# Designing a minibinder against diadenosine hexaphosphate hydrolase

Diadenosine hexaphosphate hydrolase is a Nudix-family enzyme that cleaves dinucleoside polyphosphates.

Target sequence: MSMSLYYKKIREKLGHELIFMPSVAAVIKNEQEDILFQYPGGEYWSLPAGAIEPGETPEEAVVREVWEETGLKVQVKKQKGVFGGEEYRHTYPNGDQVEYIVVVFECEITSGKLKSIDGESLKLQYFSLSEKPPLALPYPDKIFL

The starting binder has 63 residues and three helices: MFFLFYYLYFYGDNEAFNRLFKLYQYLAERAEDPEELKRYYDIFMAAATLIAAEEERRRRAAQ

Backbone model:
């Protein structure tokens, strides 16, 4: 998918100042009810997630992001909540400030094979809820139930 | 992945960044343990930050 000029234009105009980034994340469960997470190699794991592009519904965005990041085709089963606020704010190393507003969806796999992103790089792994890895954003546990 | 993909959303039309990201993906796919992956991630983030700063200077100079 081509990158949105909208986000680039906003950052160019505002420099490092805080922007809001409307976003989506997916809770995807396997047959054992374990939850899919990604690991890029930093301190934290994450749900499959990304920014909503101009013109997309939140549901369209989460389906696209899941496909791009995991190779799974999903459909939205239900919305688990909308999250934001200061705990969803991050300052990147270059000084850019972003505050995420995240619509979390539970998604059902319809097809596709989970891509092993050469395992160790963008590792995709299911965890039971009791063994949930540390996450960068403080989603309440209820999104996983 | 918000944090890793942040620079792609805002700086991804920079050729040096795109080459760096492809190298990161290649190395990360072949990392054999979490410590090796963490080293690649840290190097990527540091280099990406420098490229983002250079792109900012270039964009300001063009205005």
């Amino acid at each position: 998918m081509s990158m949105s000029l909208y986000y680039k234009k906003i950052r160019e105009k505002l420099g490092h100042e805080l922007i809001f980034m409307p976003s989506v994340a997916a809770v995807i469960k396997n047959e054992q009810e374990d939850i899919l997470f990604q690991y890029p190699g930093g301190e934290y794991w994450s749900l499959p997630a990304g920014a909503i592009e101009p013109g997309e519904t939140p549901e369209e965005a989460v389906v696209r992001e899941v496909w791009e990041e995991t190779g799974l085709k999903v459909q939205v089963k239900k919305q688990k909540g909308v999250f934001g606020g200061e705990e969803y704010r991050h300052t990147y190393p270059n000084g850019d400030q972003v505050e995420y507003i995240v619509v979390v969806f539970e998604c059902e796999i319809t097809s596709g094979k989970l891509k092993s992103i050469d395992g160790e790089s963008l590792k995709l792994q299911y965890f039971s809820l009791s063994e949930k890895p540390p996450l960068a954003l403080p989603y309440p546990d209820k999104i996983f139930l | 992945m918000f944090f890793l993909f942040y620079y792609l959303y805002f700086y991804g039309d920079n050729e040096a960044f795109n080459r760096l990201f492809k190298l990161y993906q290649y190395l990360a796919e072949r990392a054999e343990d979490p410590e090796e992956l963490k080293r690649y991630y840290d190097i990527f983030m540091a280099a990406a930050t420098l490229i983002a700063a250079e792109e900012e200077r270039r964009r300001r100079a063009a205005q």

The site includes the target's strand residues Tyr92, Asp96 and Tyr100, neighbouring loops around Pro40 and Asn94, and a helix bearing Lys8, Arg11 and Glu12. All structures and binding effects described here come from computation, and none has been measured.

Each step is compared with the baseline, the best design so far, which stays in place unless a variant improves on it. Replaced residues always belong to the binder, and the partners they touch belong to the target.

## The first helix and the flanking contacts

Step 1 is Tyr6Arg+Phe10Ala. Tyr6 hydrogen-bonds to the target's Arg11 and Asp96 and rests on Tyr92 and Val98, while Phe10 lies against the target's Tyr7, Arg11, Ile19 and Met21. The pair is predicted to weaken binding sharply. No reliable complex emerges, plausibly because two well-packed rings disappear at once.

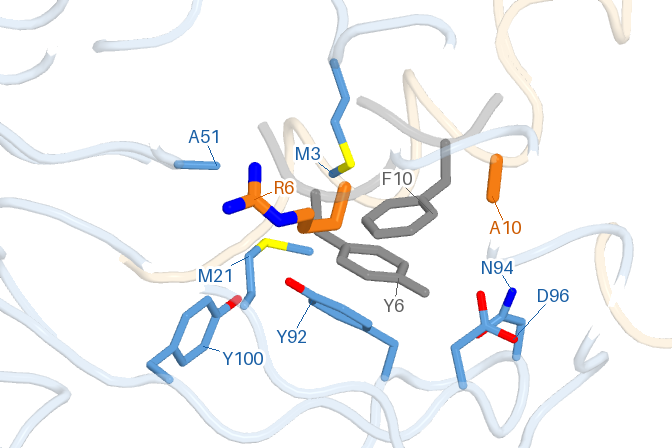
Tyr6Arg+Phe10Ala near the target's Met21, Tyr92 and Asp96, with old side chains gray, new ones orange and target residues blue. The close-ups each come from a single predicted structure, whose polar contacts are dashed; a bond that most other predictions lack is treated as absent in the text.

Step 2 is Phe3Trp+Arg30Glu. Phe3 touches His90, Tyr92 and Ala136, and Arg30 has no lasting partner. Predicted affinity is essentially unchanged. Trp3 lies on Tyr92 and Pro93, and Glu30 also lacks a partner, so the larger ring seems merely to trade contacts.

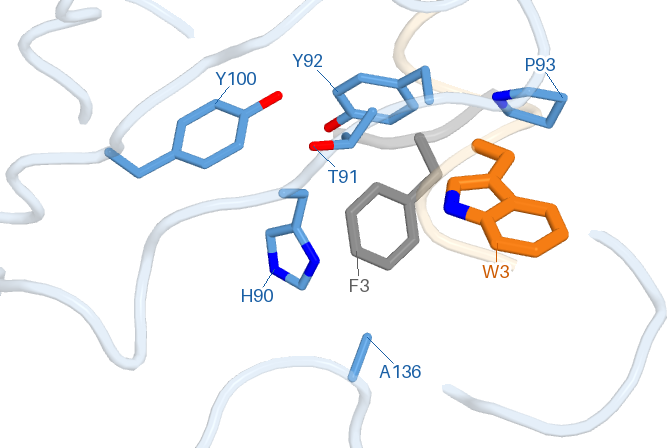
Phe3Trp with the target's His90, Tyr92, Pro93 and Ala136.

Step 3, Glu29Ala+Leu37Phe, alters residues that lean on Ile117 and Tyr39, respectively. Affinity is expected to fall steeply. The binder's placement becomes uncertain, leaving no contacts to explain the loss.

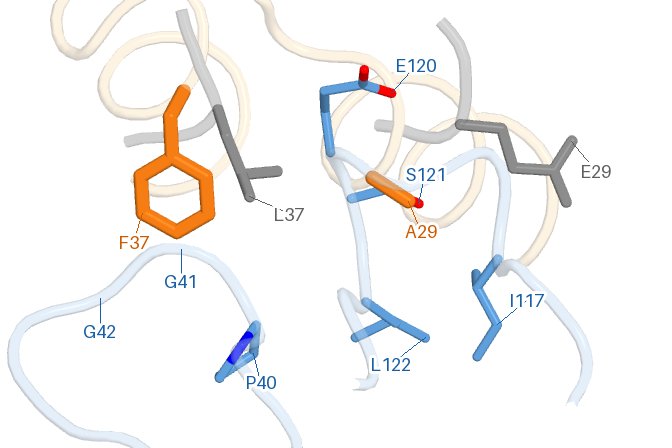
Glu29Ala+Leu37Phe, laid onto the baseline pose, near the target's Pro40, Ile117 and Leu122.

## The binder's N-terminus and first helix

Step 4 is Phe2Pro+Tyr9Lys. Phe2 sits among Ser23, Ala49, Gly50, Tyr100, Val102 and Leu137, with its backbone hydrogen-bonded to Tyr92. Tyr9 touches Met21 and hydrogen-bonds to Glu65. The variant is predicted to bind better and becomes the baseline. Pro2 now lies against Pro40 and Ser46, Lys9 meets the target's Met3, and the binder's Met1 takes up contact with Tyr100. Proline may settle the start of the helix, and lysine may suit the nearby acidic residues, but their contributions cannot be separated.

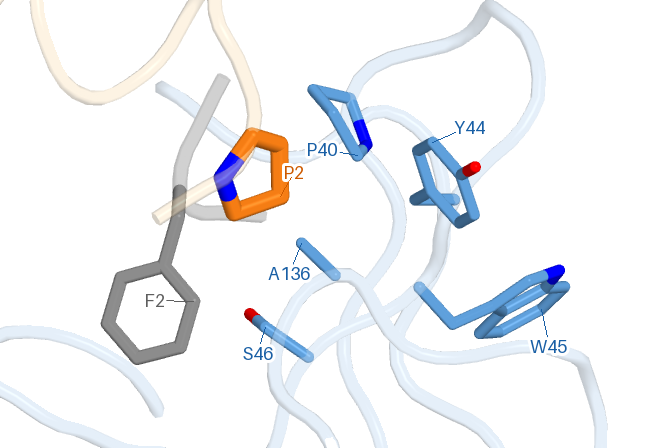
Phe2Pro near the target's Pro40, Ser46 and Ala136, with the old binder laid onto the new pose.

Step 5 combines Pro2Asp+Tyr6Phe+Tyr41Phe. Pro2 touches Pro40 and Ser46, Tyr6 bonds to Arg11 and Asp96, and Tyr41 covers Gly41 and Gly42. The predicted effect is strongly negative, with no dependable docking. Either the added charge or the missing hydroxyls could be responsible.

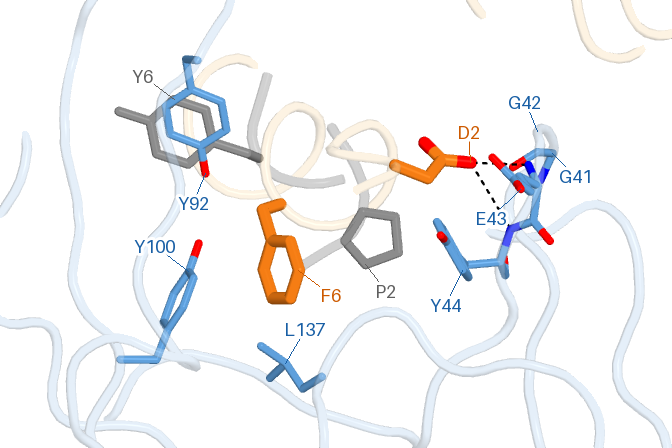
Pro2Asp and Tyr6Phe with the target's Tyr44, Tyr92 and Tyr100.

Step 6 is Met1Tyr+Tyr7Arg. The binder's Met1 rests on Tyr100 and bonds through its backbone to Tyr92, while its Tyr7 lies on Asn94 and bonds to that residue's backbone. Predicted affinity is much lower, and the model finds no convincing arrangement. A rigid ring may fit poorly at position 1, or arginine may fail to reproduce the flat contact with Asn94.

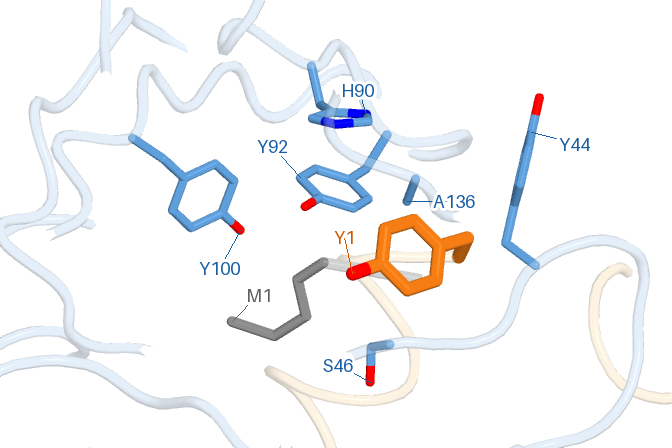
Met1Tyr, laid onto the baseline pose, among the target's His90, Tyr92 and Tyr100.

Step 7, Met1Leu+Lys9Asp, changes the methionine on Tyr100 and the lysine beside the target's Met3. It is expected to reduce affinity. Leu1 preserves methionine's contacts, whereas Asp9 touches the target's Met1 and Met3 and comes close to Glu120. Repulsion between the two carboxylates is the likelier cause.

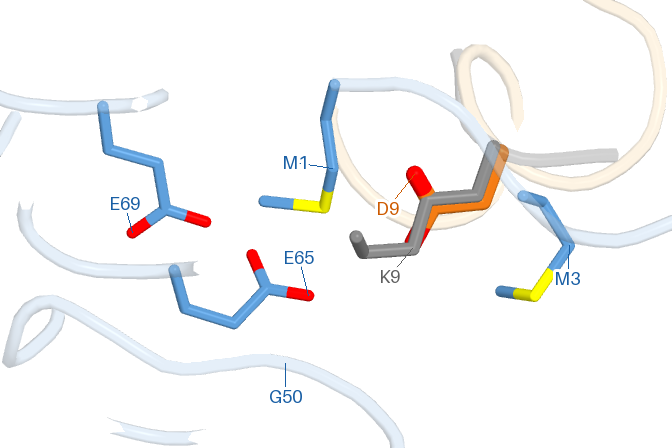
Lys9Asp with the target's Met1, Met3, Glu65 and Glu69.

## The target's loops around Pro40, Asn94 and Glu120

Step 8 is Phe5Tyr+Tyr24Phe. Phe5 nestles against Gln38, Pro40, Glu120 and Ser121, and Tyr24 hydrogen-bonds to the backbone of Pro40. This variant is predicted to bind far worse, and its position is unresolved. Hydroxyl placement seems to matter: one is added to a possibly snug site, and another is taken from a hydrogen bond.

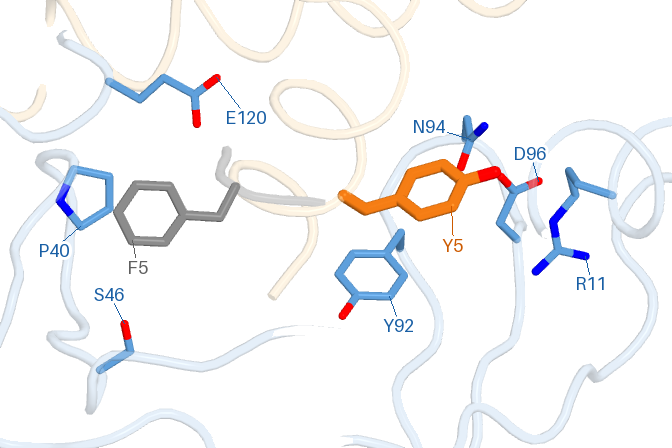
Phe5Tyr, laid onto the baseline pose, near the target's Pro40, Ser46 and Glu120.

Step 9 is Pro2Ala+Tyr11Asn+Asp13Pro. Pro2 contacts Pro40 and Ser46, Tyr11 hydrogen-bonds to Asn94 and Asp96, and Asp13 forms a salt bridge with Lys8. Together they are predicted to weaken binding greatly, and no trustworthy structure results. Proline cannot keep the salt bridge, though all three replacements are suspects.

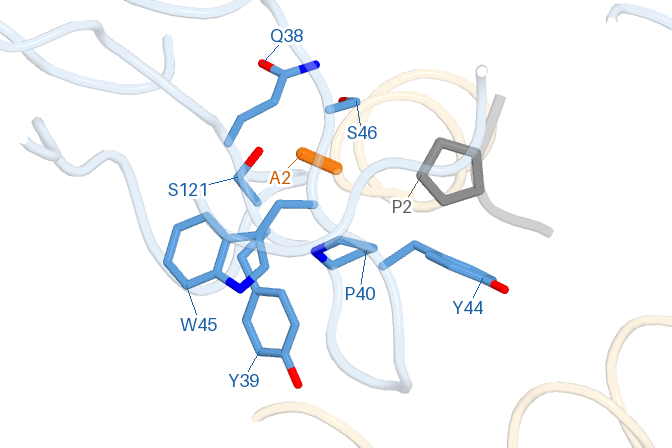
Pro2Ala, laid onto the baseline pose, beside the target's Pro40, Tyr44 and Ser46.

Step 10, Tyr6Ser+Leu8Tyr, replaces the tyrosine between Arg11 and Asp96 and a leucine resting on Glu120. Predicted affinity drops heavily, with no settled binding mode. Serine retains a hydroxyl but probably cannot reach the same partners, and Tyr8 may crowd the target.

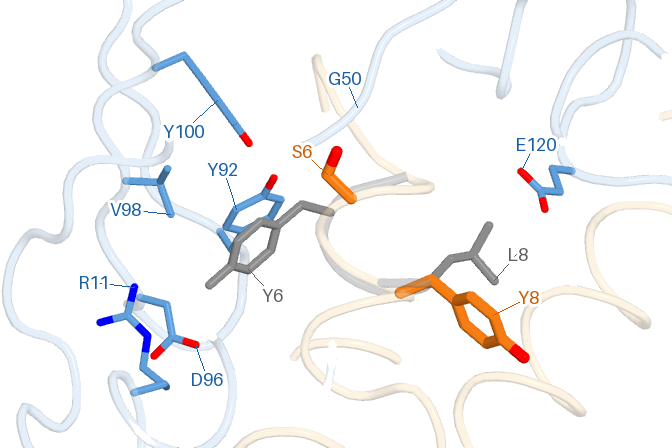
Tyr6Ser+Leu8Tyr with the target's Arg11, Tyr92, Asp96 and Glu120.

Step 11 is Tyr11Leu+Thr49Ser. Both original residues meet Asn94, and Tyr11 also bonds to Asp96. The predicted effect is large and negative, and the complex is poorly defined. Leucine cannot supply tyrosine's hydrogen bonds, and serine offers less packing surface than threonine.

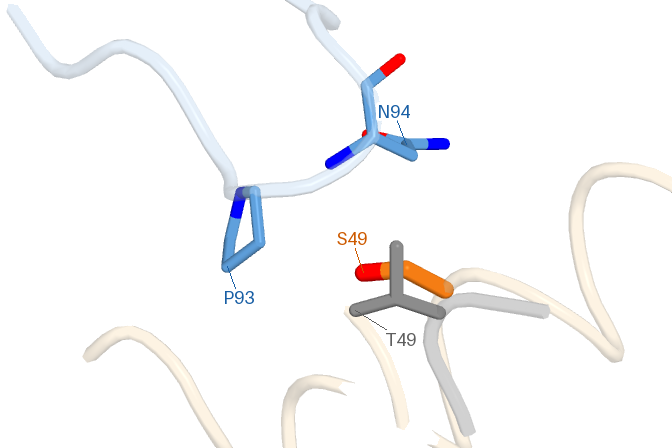
Thr49Ser beside the target's Pro93 and Asn94.

Step 12 is Lys9Gln+Tyr24Asn. Lys9 lies on the target's Met3, and Tyr24 bonds to the Pro40 backbone. The pair is expected to reduce affinity severely, leaving no credible docked structure. As in step 8, losing Tyr24's bond is a possible cause, here joined by the loss of a positive charge.

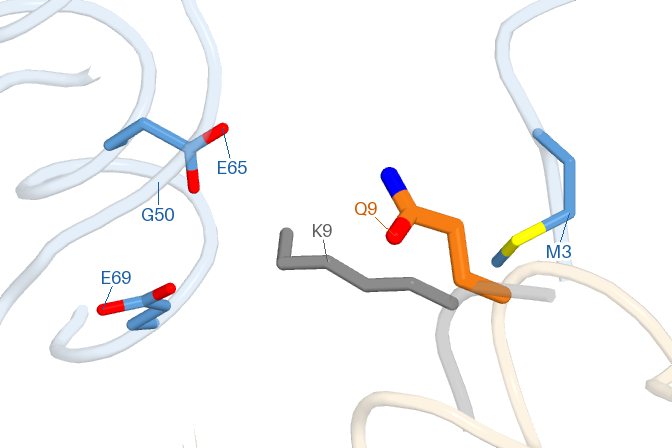
Lys9Gln near the target's Met3, Glu65 and Glu69.

Step 13 is Tyr11Thr+Ala52Val. Tyr11 links Asn94 and Asp96, while Ala52 only grazes Asn94. Predicted binding is much weaker, and the binder has no clear placement. Asparagine, leucine and threonine at position 11 all accompany large losses, suggesting that tyrosine's long reach to those polar partners matters.

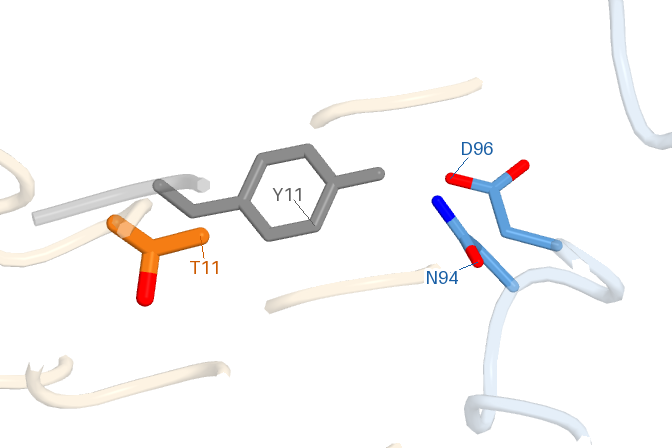
Tyr11Thr with the target's Asn94 and Asp96.

## The second helix and the target's Gly119 loop

Step 14 is Lys9Arg+Gln25Asn. Lys9 contacts the target's Met3, and Gln25 hydrogen-bonds to the backbone of Gly119. Predicted affinity is lower. Arg9 forms salt bridges with Glu65, Glu69 and Glu120, but Asn25 loses the backbone bond and rests on Leu122. The binder's Phe21 and Ala28 also lose contact with Glu120 and Leu122, respectively. The second helix's loosened hold may outweigh the new charge pairs.

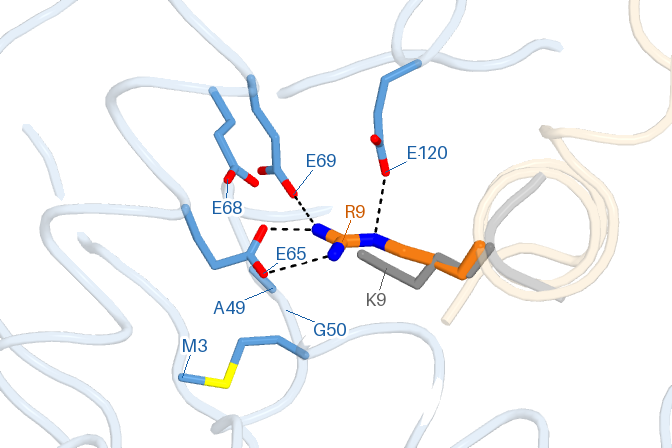
Lys9Arg among the target's Met3, Glu65, Glu69 and Glu120.

Step 15 is Gln25Lys+Glu56Asp. Gln25 bonds to Gly119, while Glu56 bonds to Asn94 and lies near the like-charged Asp96. The predicted effect is neutral, and the baseline stays. Lys25 reaches the backbones of both Gly119 and Ser121, but Asp56 loses the Asn94 bond while remaining near Asp96. A gain and a loss may cancel.

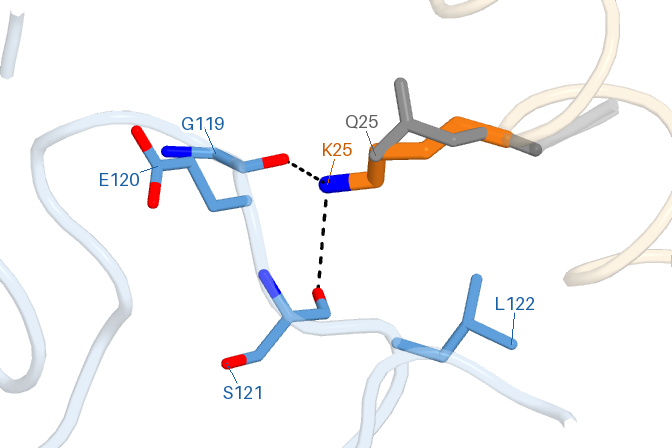
Gln25Lys along the target's loop from Gly119 to Leu122.

Step 16 is Gln25Arg+Ala52Val+Ala53Leu. Gln25 has its Gly119 bond, Ala52 brushes Asn94, and Ala53 has no steady partner. The combination is expected to enhance affinity and is carried forward. Arg25 bonds to the Gly119 and Ser121 backbones and lies against Leu122, while Val52 and Leu53 both press on Asn94. A long hydrogen-bond donor and fuller packing may each help. Val52's presence here also points to Tyr11Thr as the likelier problem in step 13.

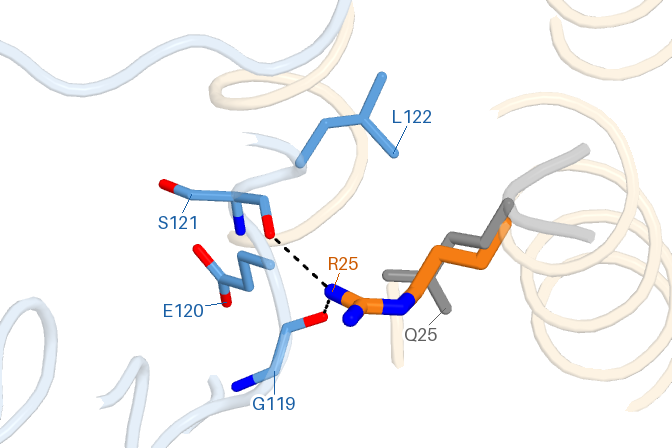
Gln25Arg with the target's Gly119, Ser121 and Leu122.

## The surface around the target's Tyr92

Step 17, Tyr6Ser+Tyr24Val, removes the tyrosine bonded to Arg11 and Asp96 and the one bonded to Pro40. It is predicted to bind far worse, with no well-supported complex. Each position probably loses both a hydrogen-bonding reach and a broad ring surface.

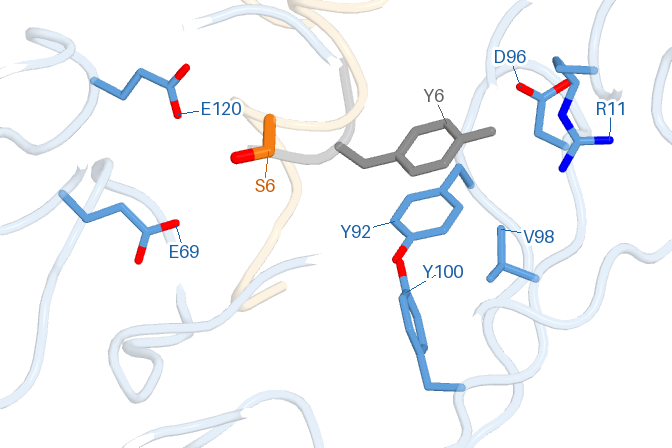
Tyr6Ser, laid onto the baseline pose, near the target's Arg11, Tyr92 and Asp96.

Step 18 is Tyr6Phe+Arg59Lys. Tyr6 combines its hydrogen bonds with packing on Tyr92, Asp96 and Val98, and Arg59 both lies against Glu12 and forms a salt bridge with it. The predicted effect is negative. Phe6 keeps the packing but loses the bonds to Arg11 and Asp96, while Lys59 keeps only the salt bridge. Elsewhere, Lys9 gains a bridge to Glu65, but Pro2 leaves Ala136 and Phe10 leaves Lys8. The missing hydroxyl is a likely contributor, though it is not tested alone.

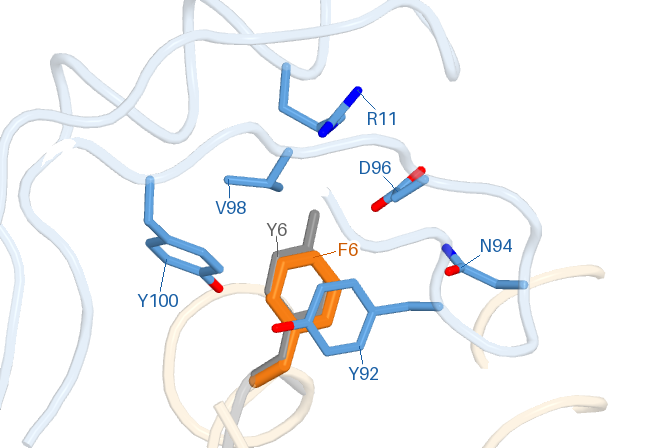
Tyr6Phe with the target's Arg11, Tyr92, Asp96 and Val98.

Step 19 is Phe3Pro+Leu37Ile. Phe3 rests on Tyr92 and Pro93, and Leu37 lightly touches Tyr39 and Leu122. The pair is predicted to strengthen binding and becomes the baseline. Pro3 keeps the same partners, and Ile37 remains peripheral. The binder's Lys38 gains contact with Gly42, while its Phe21 loses Glu120. These contacts explain little, although proline may favor the bound shape at the start of the helix.

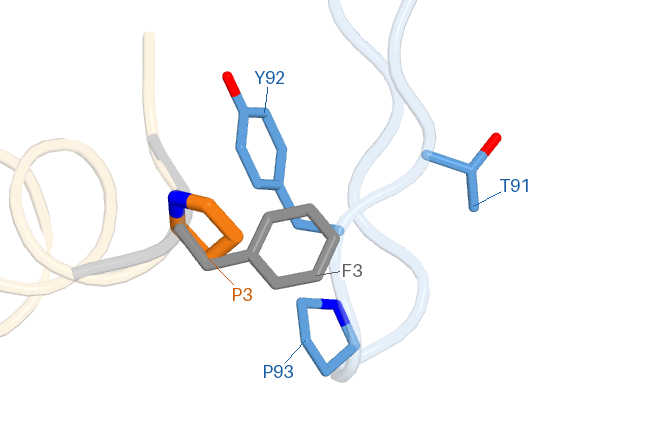
Phe3Pro beside the target's Thr91, Tyr92 and Pro93.

## What this target wants from a binder

The best design overall carries Phe2Pro+Phe3Pro+Tyr9Lys+Gln25Arg+Leu37Ile+Ala52Val+Ala53Leu. It is predicted to bind far better than the start, and its interface is modelled with confidence.

Final sequence: MPPLFYYLKFYGDNEAFNRLFKLYRYLAERAEDPEEIKRYYDIFMAAATLIVLEEERRRRAAQ

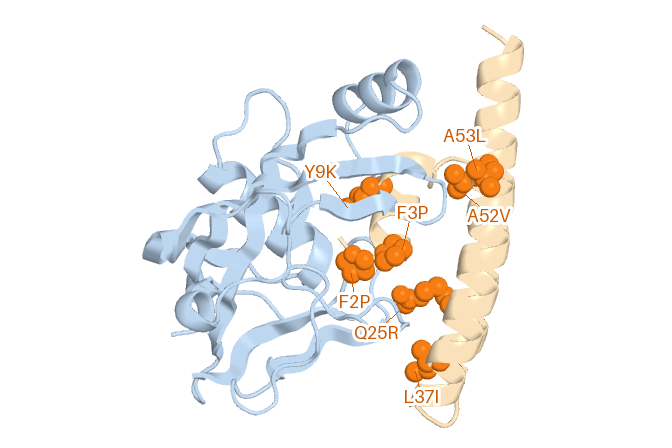
The final complex, with the target pale blue, the binder pale orange and side chains that differ from the start as orange spheres.

Because replacements come in groups, individual preferences remain inferences. The predictions favor a first helix that begins with Met1, Pro2 and Pro3 and presents several aromatic residues. The binder's Tyr6 and Tyr11 offer hydroxyls to the target's Asp96, its Tyr7 meets Asn94, and Phe5 and Phe10 supply packing. Lysine suits position 9, near the target's Glu120.

On the second helix, the predictions favor Tyr24 for the target's Pro40 backbone and a long donor such as Arg25 for the Gly119 and Ser121 backbones. On the third, they favor Val52 and Leu53 against the target's Asn94, with Glu56 long enough to bond to it.

They argue against shortening the binder's Tyr6, Tyr11 or Tyr24 or removing their hydroxyls, against an acid at position 9, and against gaining salt bridges at the expense of the second helix's contacts.